# Shaping a minibinder for an AsnC/Lrp protein

The target is the transcription regulator AsnC/Lrp ligand binding domain-containing protein.

Target sequence: MILGHRLRLDPAKLGRGLQALLSVQVRPHRRELVGPFVERIRALPESLTVFHLTGPDDYLVHVAVADMTDLQRLVLDEFTSRREVARVETRLIFQQWDCGPMLPPSPTAQTG

Starting binder: SEEEDEEEDADFNLEEFLKFVYNEMKDQYEEAEKKLKEAKKLLEEERKNGKKSFHIKMTTDVEEIRKKYKAWRRAKQQ

Predicted structure:
């Protein structure tokens, strides 16, 4: 099944050679602000993927930026500035490997 | 206490707070950049004695920074 197709671009060749994972905790009493927050994060040019997690952090955001200064500015301006954000842990991506194509689970049928 | 539904502190200044947050972040990001450069250098040289750890994590605890900012602001008003 093909869900569609799109170009896979190397972020470094677009001037975004620094990648990071942002683990975001939302303030417990500001959950009404989360929907608009997630929509904004999904719309950022720096955002590659956003995951909603079961915890202990609420979201994991994969971003790509040009350098450390831009990363700091991104976290400040788009994450920690929001009332709904309690904490952000930023981890730099040192290496990333793409894995093989997605395959269905192997069948283990026994037919007599 | 259930004080999160109260409005922000009436003296709260968003621009001033964001400068405060930036200053709290600055050292971590500078240190992270140094560690990242060293890690990339070690990988390129394939130096593998396992003597260096590449733990790079920046934490921005907004709740704690908010407390520090409010304390700083009160001290400044004295």
């Amino acid at each position: 099944m093909i869900l569609g197709h799109r170009l896979r671009l190397d972020p470094a060749k677009l001037g975004r050679g620094l990648q990071a994972l942002l683990s975001v905790q939302v303030r417990p009493h500001r959950r009404e602000l989360v929907g608009p927050f997630v929509e904004r994060i999904r719309a950022l040019p720096e955002s590659l993927t956003v995951f909603h997690l079961t915890g202990p952090d609420d979201y994991l955001v994969h971003v790509a930026v040009a350098d450390m200064t831009d990363l700091q500015r991104l976290v400040l301006d788009e994450f920690t500035s929001r009332r709904e954000v309690a904490r952000v842990e930023t981890r730099l991506i040192f290496q990333q490997w793409d894995c093989g194509p997605m395959l269905p689970p192997s069948p283990t049928a026994q037919t007599g | 206490s259930e004080e999160e539904d109260e409005e922000e502190d009436a003296d709260f200044n968003l621009e001033e707070f964001l400068k405060f947050v930036y200053n709290e972040m600055k050292d971590q990001y500078e240190e992270a950049e140094k560690k990242l450069k060293e890690a990339k250098k070690l990988l390129e040289e394939e130096r593998k004695n396992g003597k260096k750890s590449f733990h790079i994590k920046m934490t921005t605890d907004v709740e704690e920074i908010r407390k520090k900012y409010k304390a700083w602001r009160r001290a400044k008003q004295q």

Every structure and outcome described here is a computed prediction, and none comes from an experiment.

## 1. E6Q

True or false: with the swap E6Q, the binder binds less well than the starting design, our first reference?

False; it is predicted to bind about as well. The binder's E6, in a loop, only grazes the target's R30, and glutamine finds no lasting partner, so this charge seems dispensable. The reference stays.

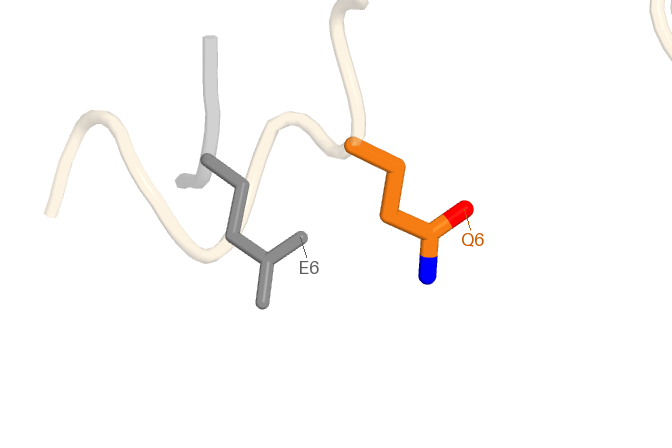
E6Q, with the old binder laid onto the new pose, the old side chain gray and the new orange; target residues, otherwise blue, are too distant to be drawn. In every panel, a dashed line is a polar contact in that particular model; only those that persist from model to model count as bonds in the text.

## 2. L43Y and I56S

Do L43Y and I56S damage binding?

They don't; predicted binding holds steady, and neither swap is kept. In helix 1, tyrosine preserves leucine's packing against the target's F94 and Q95 and adds a hydrogen bond to Q95. In the loop, serine gives up isoleucine's packing against the target's L92. Gain and loss may cancel.

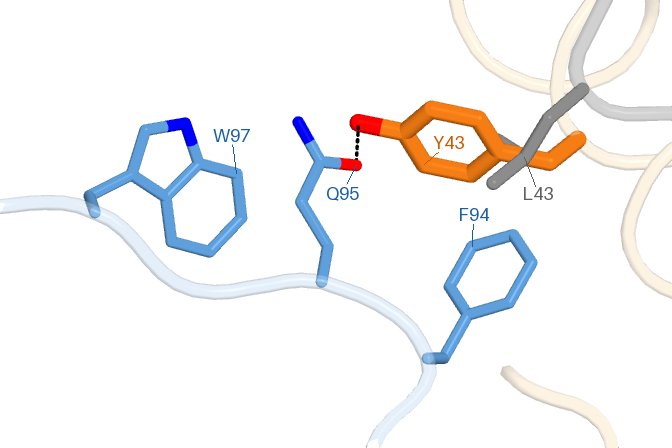
L43Y beside the target's F94, Q95 and W97.

## 3. T59Q

Would T59Q make a stronger or a weaker candidate?

Neither; it is modelled as equivalent, so the reference stands. On the binder's strand, T59 lies against the target's R87 and E89. Glutamine trades that packing for a hydrogen bond to E89, apparently an even exchange.

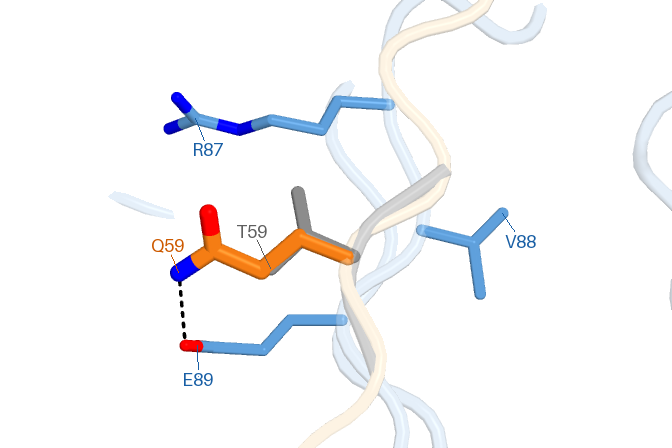
T59Q with the target's R87, V88 and E89.

## 4. Y29L and E63Q

True or false: with Y29L and E63Q, the binder falls behind the reference?

True; predicted binding is far worse, and the variant cannot be placed reliably on the target. In the reference, Y29 of helix 1 nestles against the target's M68, L71 and Q72 and hydrogen-bonds to T90, while E63 of helix 2 forms a salt bridge with the target's R27. Losing the ring, the charge or both could be responsible.

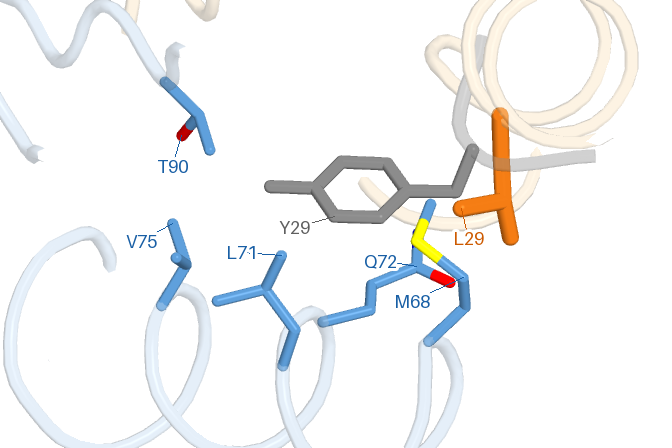
Y29L among the target's M68, L71, Q72, V75 and T90.

## 5. T59I

Does T59I harm binding?

It doesn't; predicted binding improves, and this variant becomes the reference. Isoleucine still rests against the target's E89 but no longer against R87, so the contacts do not explain the gain. Its branched, nonpolar side chain may simply suit this strand.

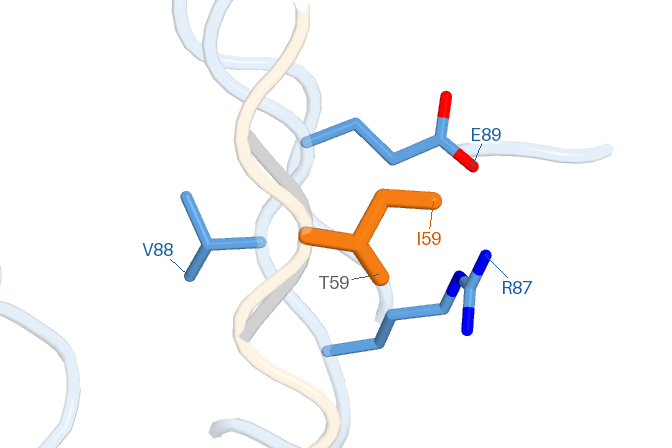
T59I next to the target's R87, V88 and E89.

## 6. E63N

Is the E63N variant a stronger or a weaker prospect?

Neither, by prediction, and it is set aside. Asparagine loses the packing and salt bridge with the target's R27, but stays against A86 and makes a backbone hydrogen bond to it. The charge appears optional, which casts suspicion on Y29L in variant 4.

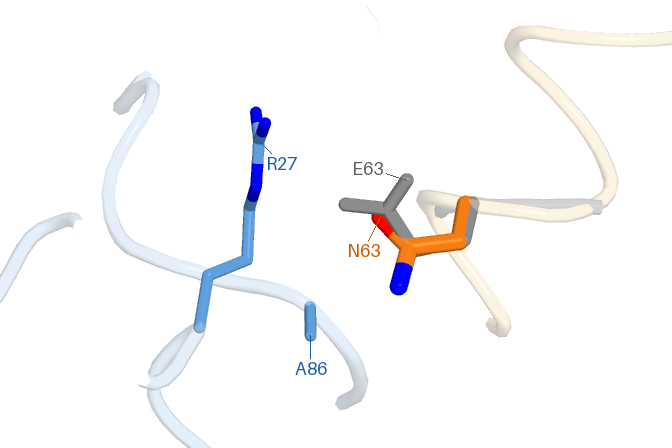
E63N with the target's R27 and A86.

## 7. M58N and D61N

True or false: M58N with D61N weakens the binder's hold?

True; the variant is predicted to be much weaker, with no dependable bound position. In the reference strand, M58 meets the target's T90 through packing and a backbone hydrogen bond, and D61 forms a salt bridge with the target's R87. Asparagine is polar, uncharged and a poor strand former, so either swap might disturb this pairing.

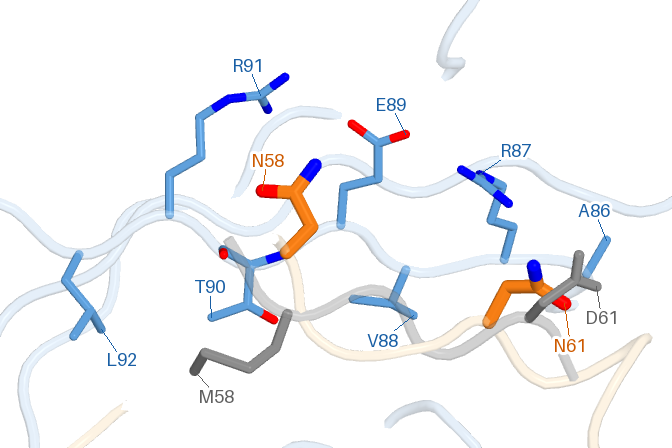
M58N and D61N, laid onto the earlier design's pose, along the target's A86 to L92.

## 8. L14F and I59R

Do L14F and I59R impair binding?

They do; computed binding suffers. In helix 1, phenylalanine settles against the target's S81, which leucine only brushed, while the binder's L18 loses its hold on the target's L76 and S81. Arginine gives up isoleucine's packing against the target's E89 and brings positive charge near R87. Repulsion, disturbed helix packing or both may be the cause.

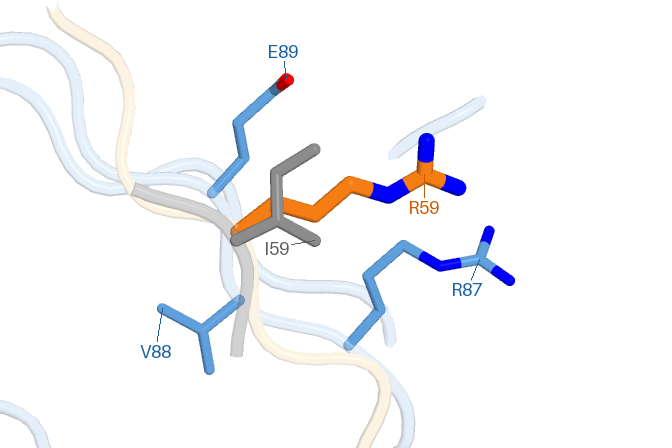
I59R beside the target's R87, V88 and E89.

## 9. V21I

Would V21I give a stronger or a weaker binder?

Weaker, the prediction says. V21 in helix 1 touches the target's L76 and T80, whereas isoleucine keeps only L76. Although the binder's T60 picks up the contact with T80, the larger side chain seems to fit less well in these surroundings.

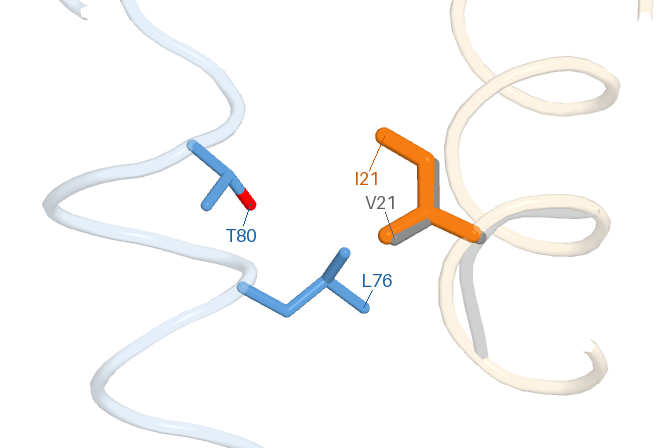
V21I with the target's L76 and T80.

## 10. Y29F and A32I

True or false: with Y29F and A32I, binding no longer matches the reference?

True; it is predicted to be far poorer, and no trustworthy complex emerges. Both swaps lie in helix 1, where Y29 sat against the target's M68, L71 and Q72, and A32 skimmed the target's M68 and L92. The missing hydroxyl or crowding by isoleucine could be to blame.

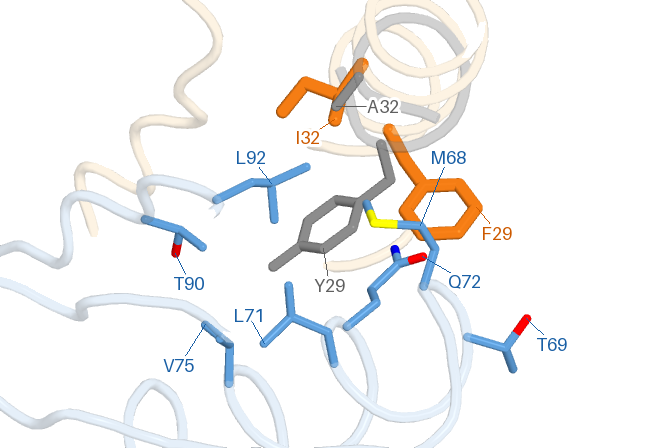
Y29F and A32I near target residues including M68, L71, Q72 and L92.

## 11. I56S and D61E

Do I56S and D61E hurt binding?

They do; modelled binding drops sharply, leaving the binder's placement uncertain. The binder's I56 had covered the target's L92 and F94, and its D61 had paired with the target's R87. Since I56S was tolerated in variant 2, glutamate's extra length is a suspect, though the surrounding sequence differed there.

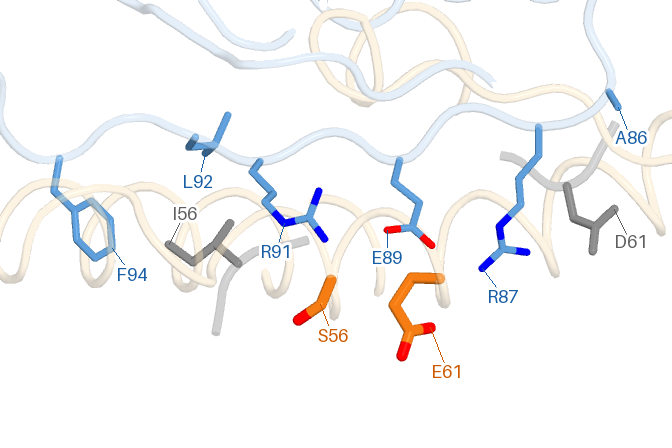
D61E and I56S, laid onto the earlier design's pose, near target residues including R87, L92 and F94.

## 12. M58I

Would M58I be a stronger or a weaker candidate?

Stronger, as modelled, and it becomes the reference. Like methionine, isoleucine lies against the target's T90 and keeps the backbone hydrogen bond to it. No new contact accounts for the gain, but a stiffer, strand-favoring residue may steady the pairing.

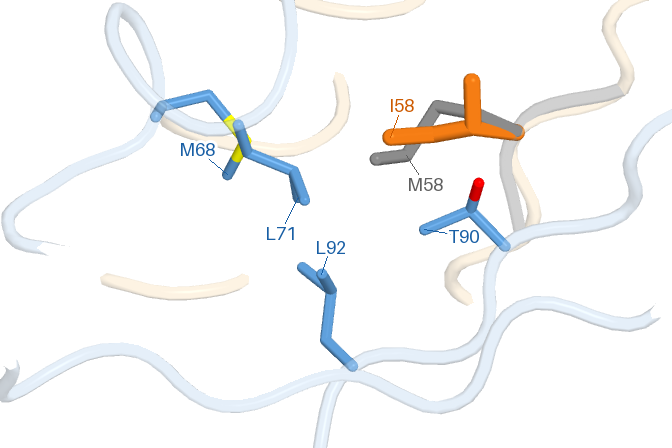
M58I among the target's M68, L71, T90 and L92.

## 13. Y29F and T60I

True or false: Y29F with T60I binds less well than the reference?

True, and by a wide predicted margin. Phenylalanine still meets the target's M68, L71 and Q72, and the strand's I60 retains the backbone hydrogen bond to the target's V88, so the contacts leave the drop unexplained. Each swap removes a hydroxyl, and either loss might matter.

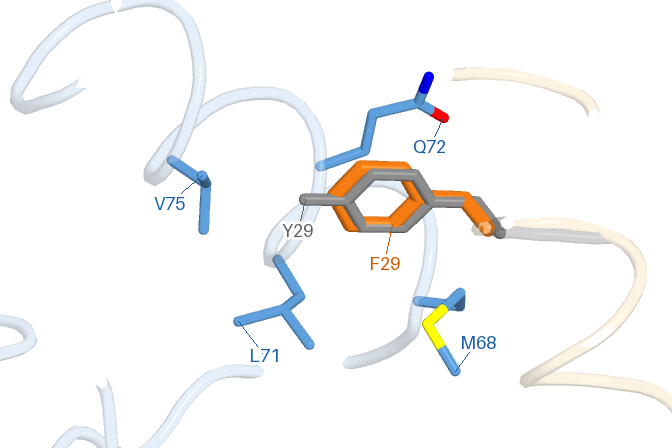
Y29F with the target's M68, L71, Q72 and V75.

## 14. L18I

Does L18I damage binding?

It does; binding is expected to weaken. L18 in helix 1 spans the target's L76, T80 and S81, while isoleucine misses T80. The binder's F17 takes up that contact, but branching close to the backbone may suit this helical position poorly.

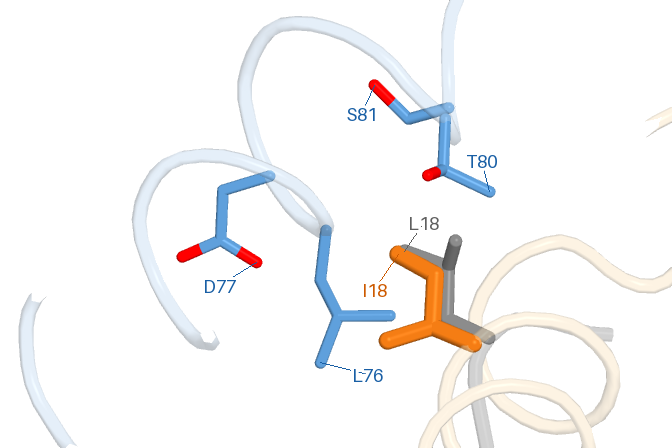
L18I beside the target's L76, D77, T80 and S81.

## 15. L18K and K48Y

Would L18K with K48Y make the binder stronger or weaker?

Stronger, by prediction, and both swaps enter the reference. K18 lets go of the target's T80 and S81 but keeps L76 and forms a salt bridge with D77, a natural fit for a long carbon chain with a charged tip. In a loop, Y48 reaches the target's F94, where lysine had no stable contact. The binder's R66 also gains hydrogen bonds to the target's backbone at R82 and V85. Neither swap can be credited alone.

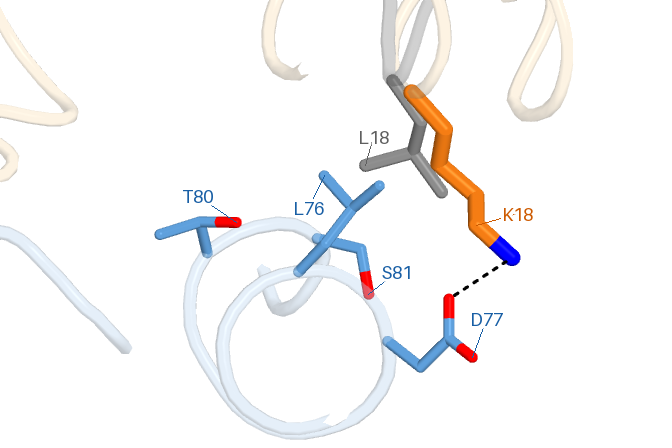
L18K with the target's L76, D77, T80 and S81.

## 16. E33D

True or false: E33D leaves the binder weaker than the reference?

False; computed binding is about the same, and E33 stays. Both acidic side chains touch the target's M68 from helix 1, so this small difference in length seems unimportant.

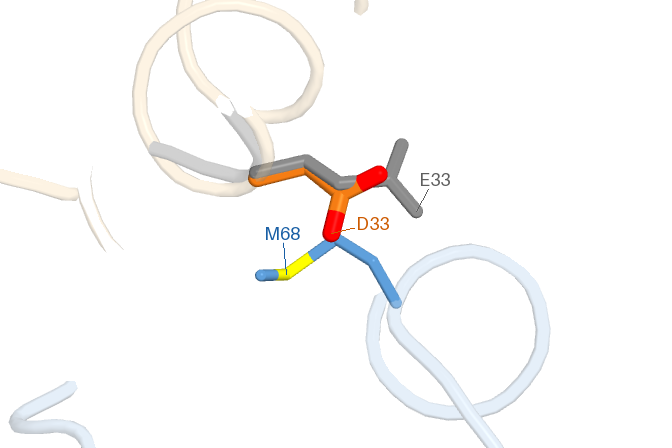
E33D next to the target's M68.

## 17. K18M and I59P

Do K18M and I59P harm binding?

They do; predicted binding declines. Methionine lies against the target's L76, D77 and S81 but cannot make lysine's salt bridge. Proline, like isoleucine in this reference, only skims the target's R87, V88 and E89, yet it tends to distort strands. Either change could account for the loss.

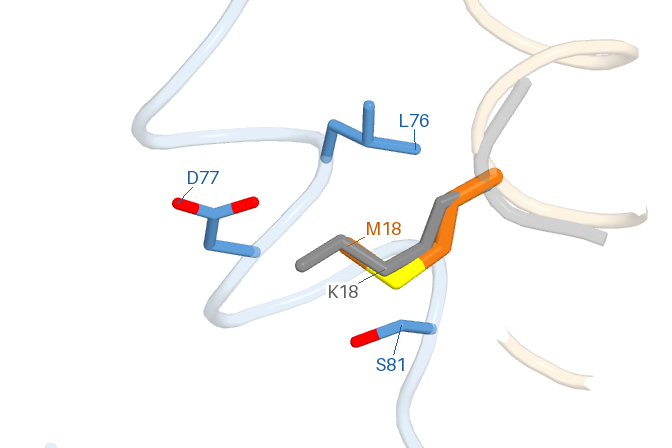
K18M beside the target's L76, D77 and S81.

## 18. I58Y

Is I58Y a stronger or a weaker prospect?

Far weaker, as modelled. Tyrosine keeps both the packing and the backbone hydrogen bond with the target's T90, and nearby binder residues even gain contacts. However, the binder's Y29 loses touch with the target's M68 and L71, suggesting that the new ring crowds it out.

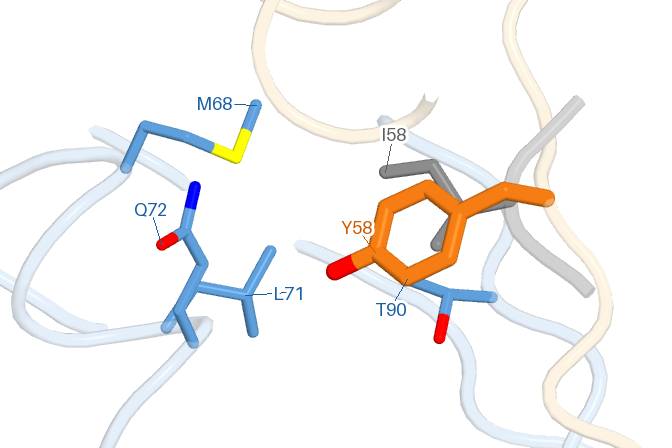
I58Y among the target's M68, L71, Q72 and T90.

## 19. V21I and K40R

True or false: with V21I and K40R, the binder falls short of the reference?

False; it is predicted to bind better, and both helix 1 swaps are kept. I21 retains valine's contacts with the target's L76 and T80 and adds S81. R40 hydrogen-bonds to the backbone of the target's G17, which lysine hardly reached. V21I alone hurt in variant 9, so either K40R outweighs that cost or intervening swaps, perhaps L18K, have changed how isoleucine fits.

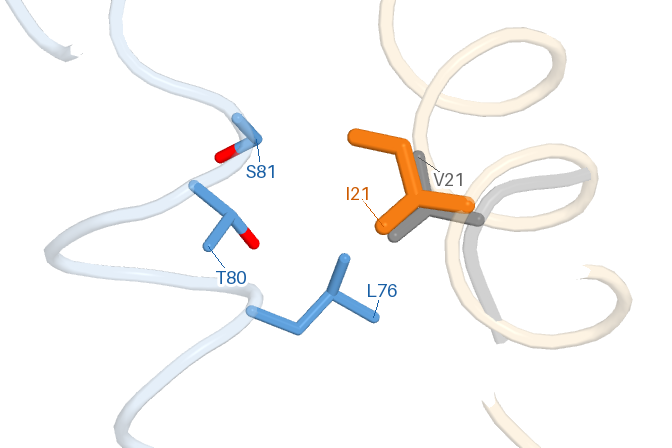
V21I with the target's L76, T80 and S81.

## Which design comes out best?

Variant 19 does. It carries L18K, V21I, K40R, K48Y, M58I and T59I, and is predicted to bind far better than the start, with a confidently modelled interface.

Final binder: SEEEDEEEDADFNLEEFKKFIYNEMKDQYEEAEKKLKEARKLLEEERYNGKKSFHIKIITDVEEIRKKYKAWRRAKQQ

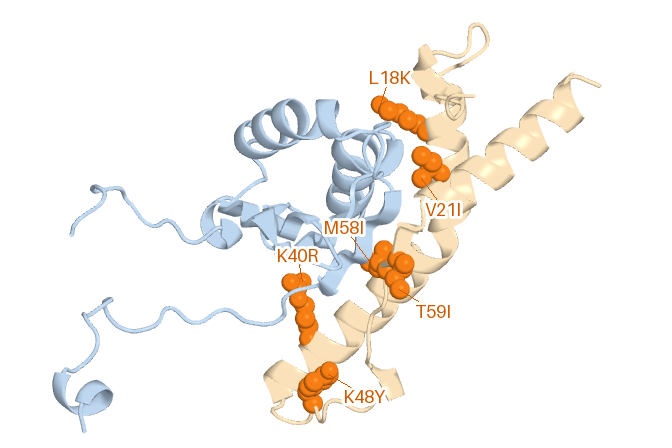
The whole final complex, with the target pale blue, the binder pale orange and side chains that differ from the start as orange spheres.

## What does this target want from a binder?

The predictions favor a binder that pairs its backbone with the target's strand, joining binder positions 58, 60, 62 and 63 to the target's T90, V88 and A86. Isoleucine is the best residue tried at both 58 and 59, each shown by a single swap.

They also favor a long helix that covers nonpolar patches and meets polar groups at their edges. The binder's K18 and I21 lie over the target's L76, with the lysine also reaching D77. The binder's Y29 meets the target's M68 and Q72, while its L36, A39, L43 and loop residue Y48 gather around the target's F94. Its R40 bonds to the target's backbone. K18, I21, R40 and Y48 arrived in pairs, so their individual worth is uncertain.

The predictions argue against a bulky ring at binder position 58 and isoleucine at 18. They also suggest keeping Y29, T60 and D61 and avoiding arginine or proline at 59, although that evidence comes from paired swaps. Binder positions 6, 33 and 63 tolerate the modest changes tried there singly.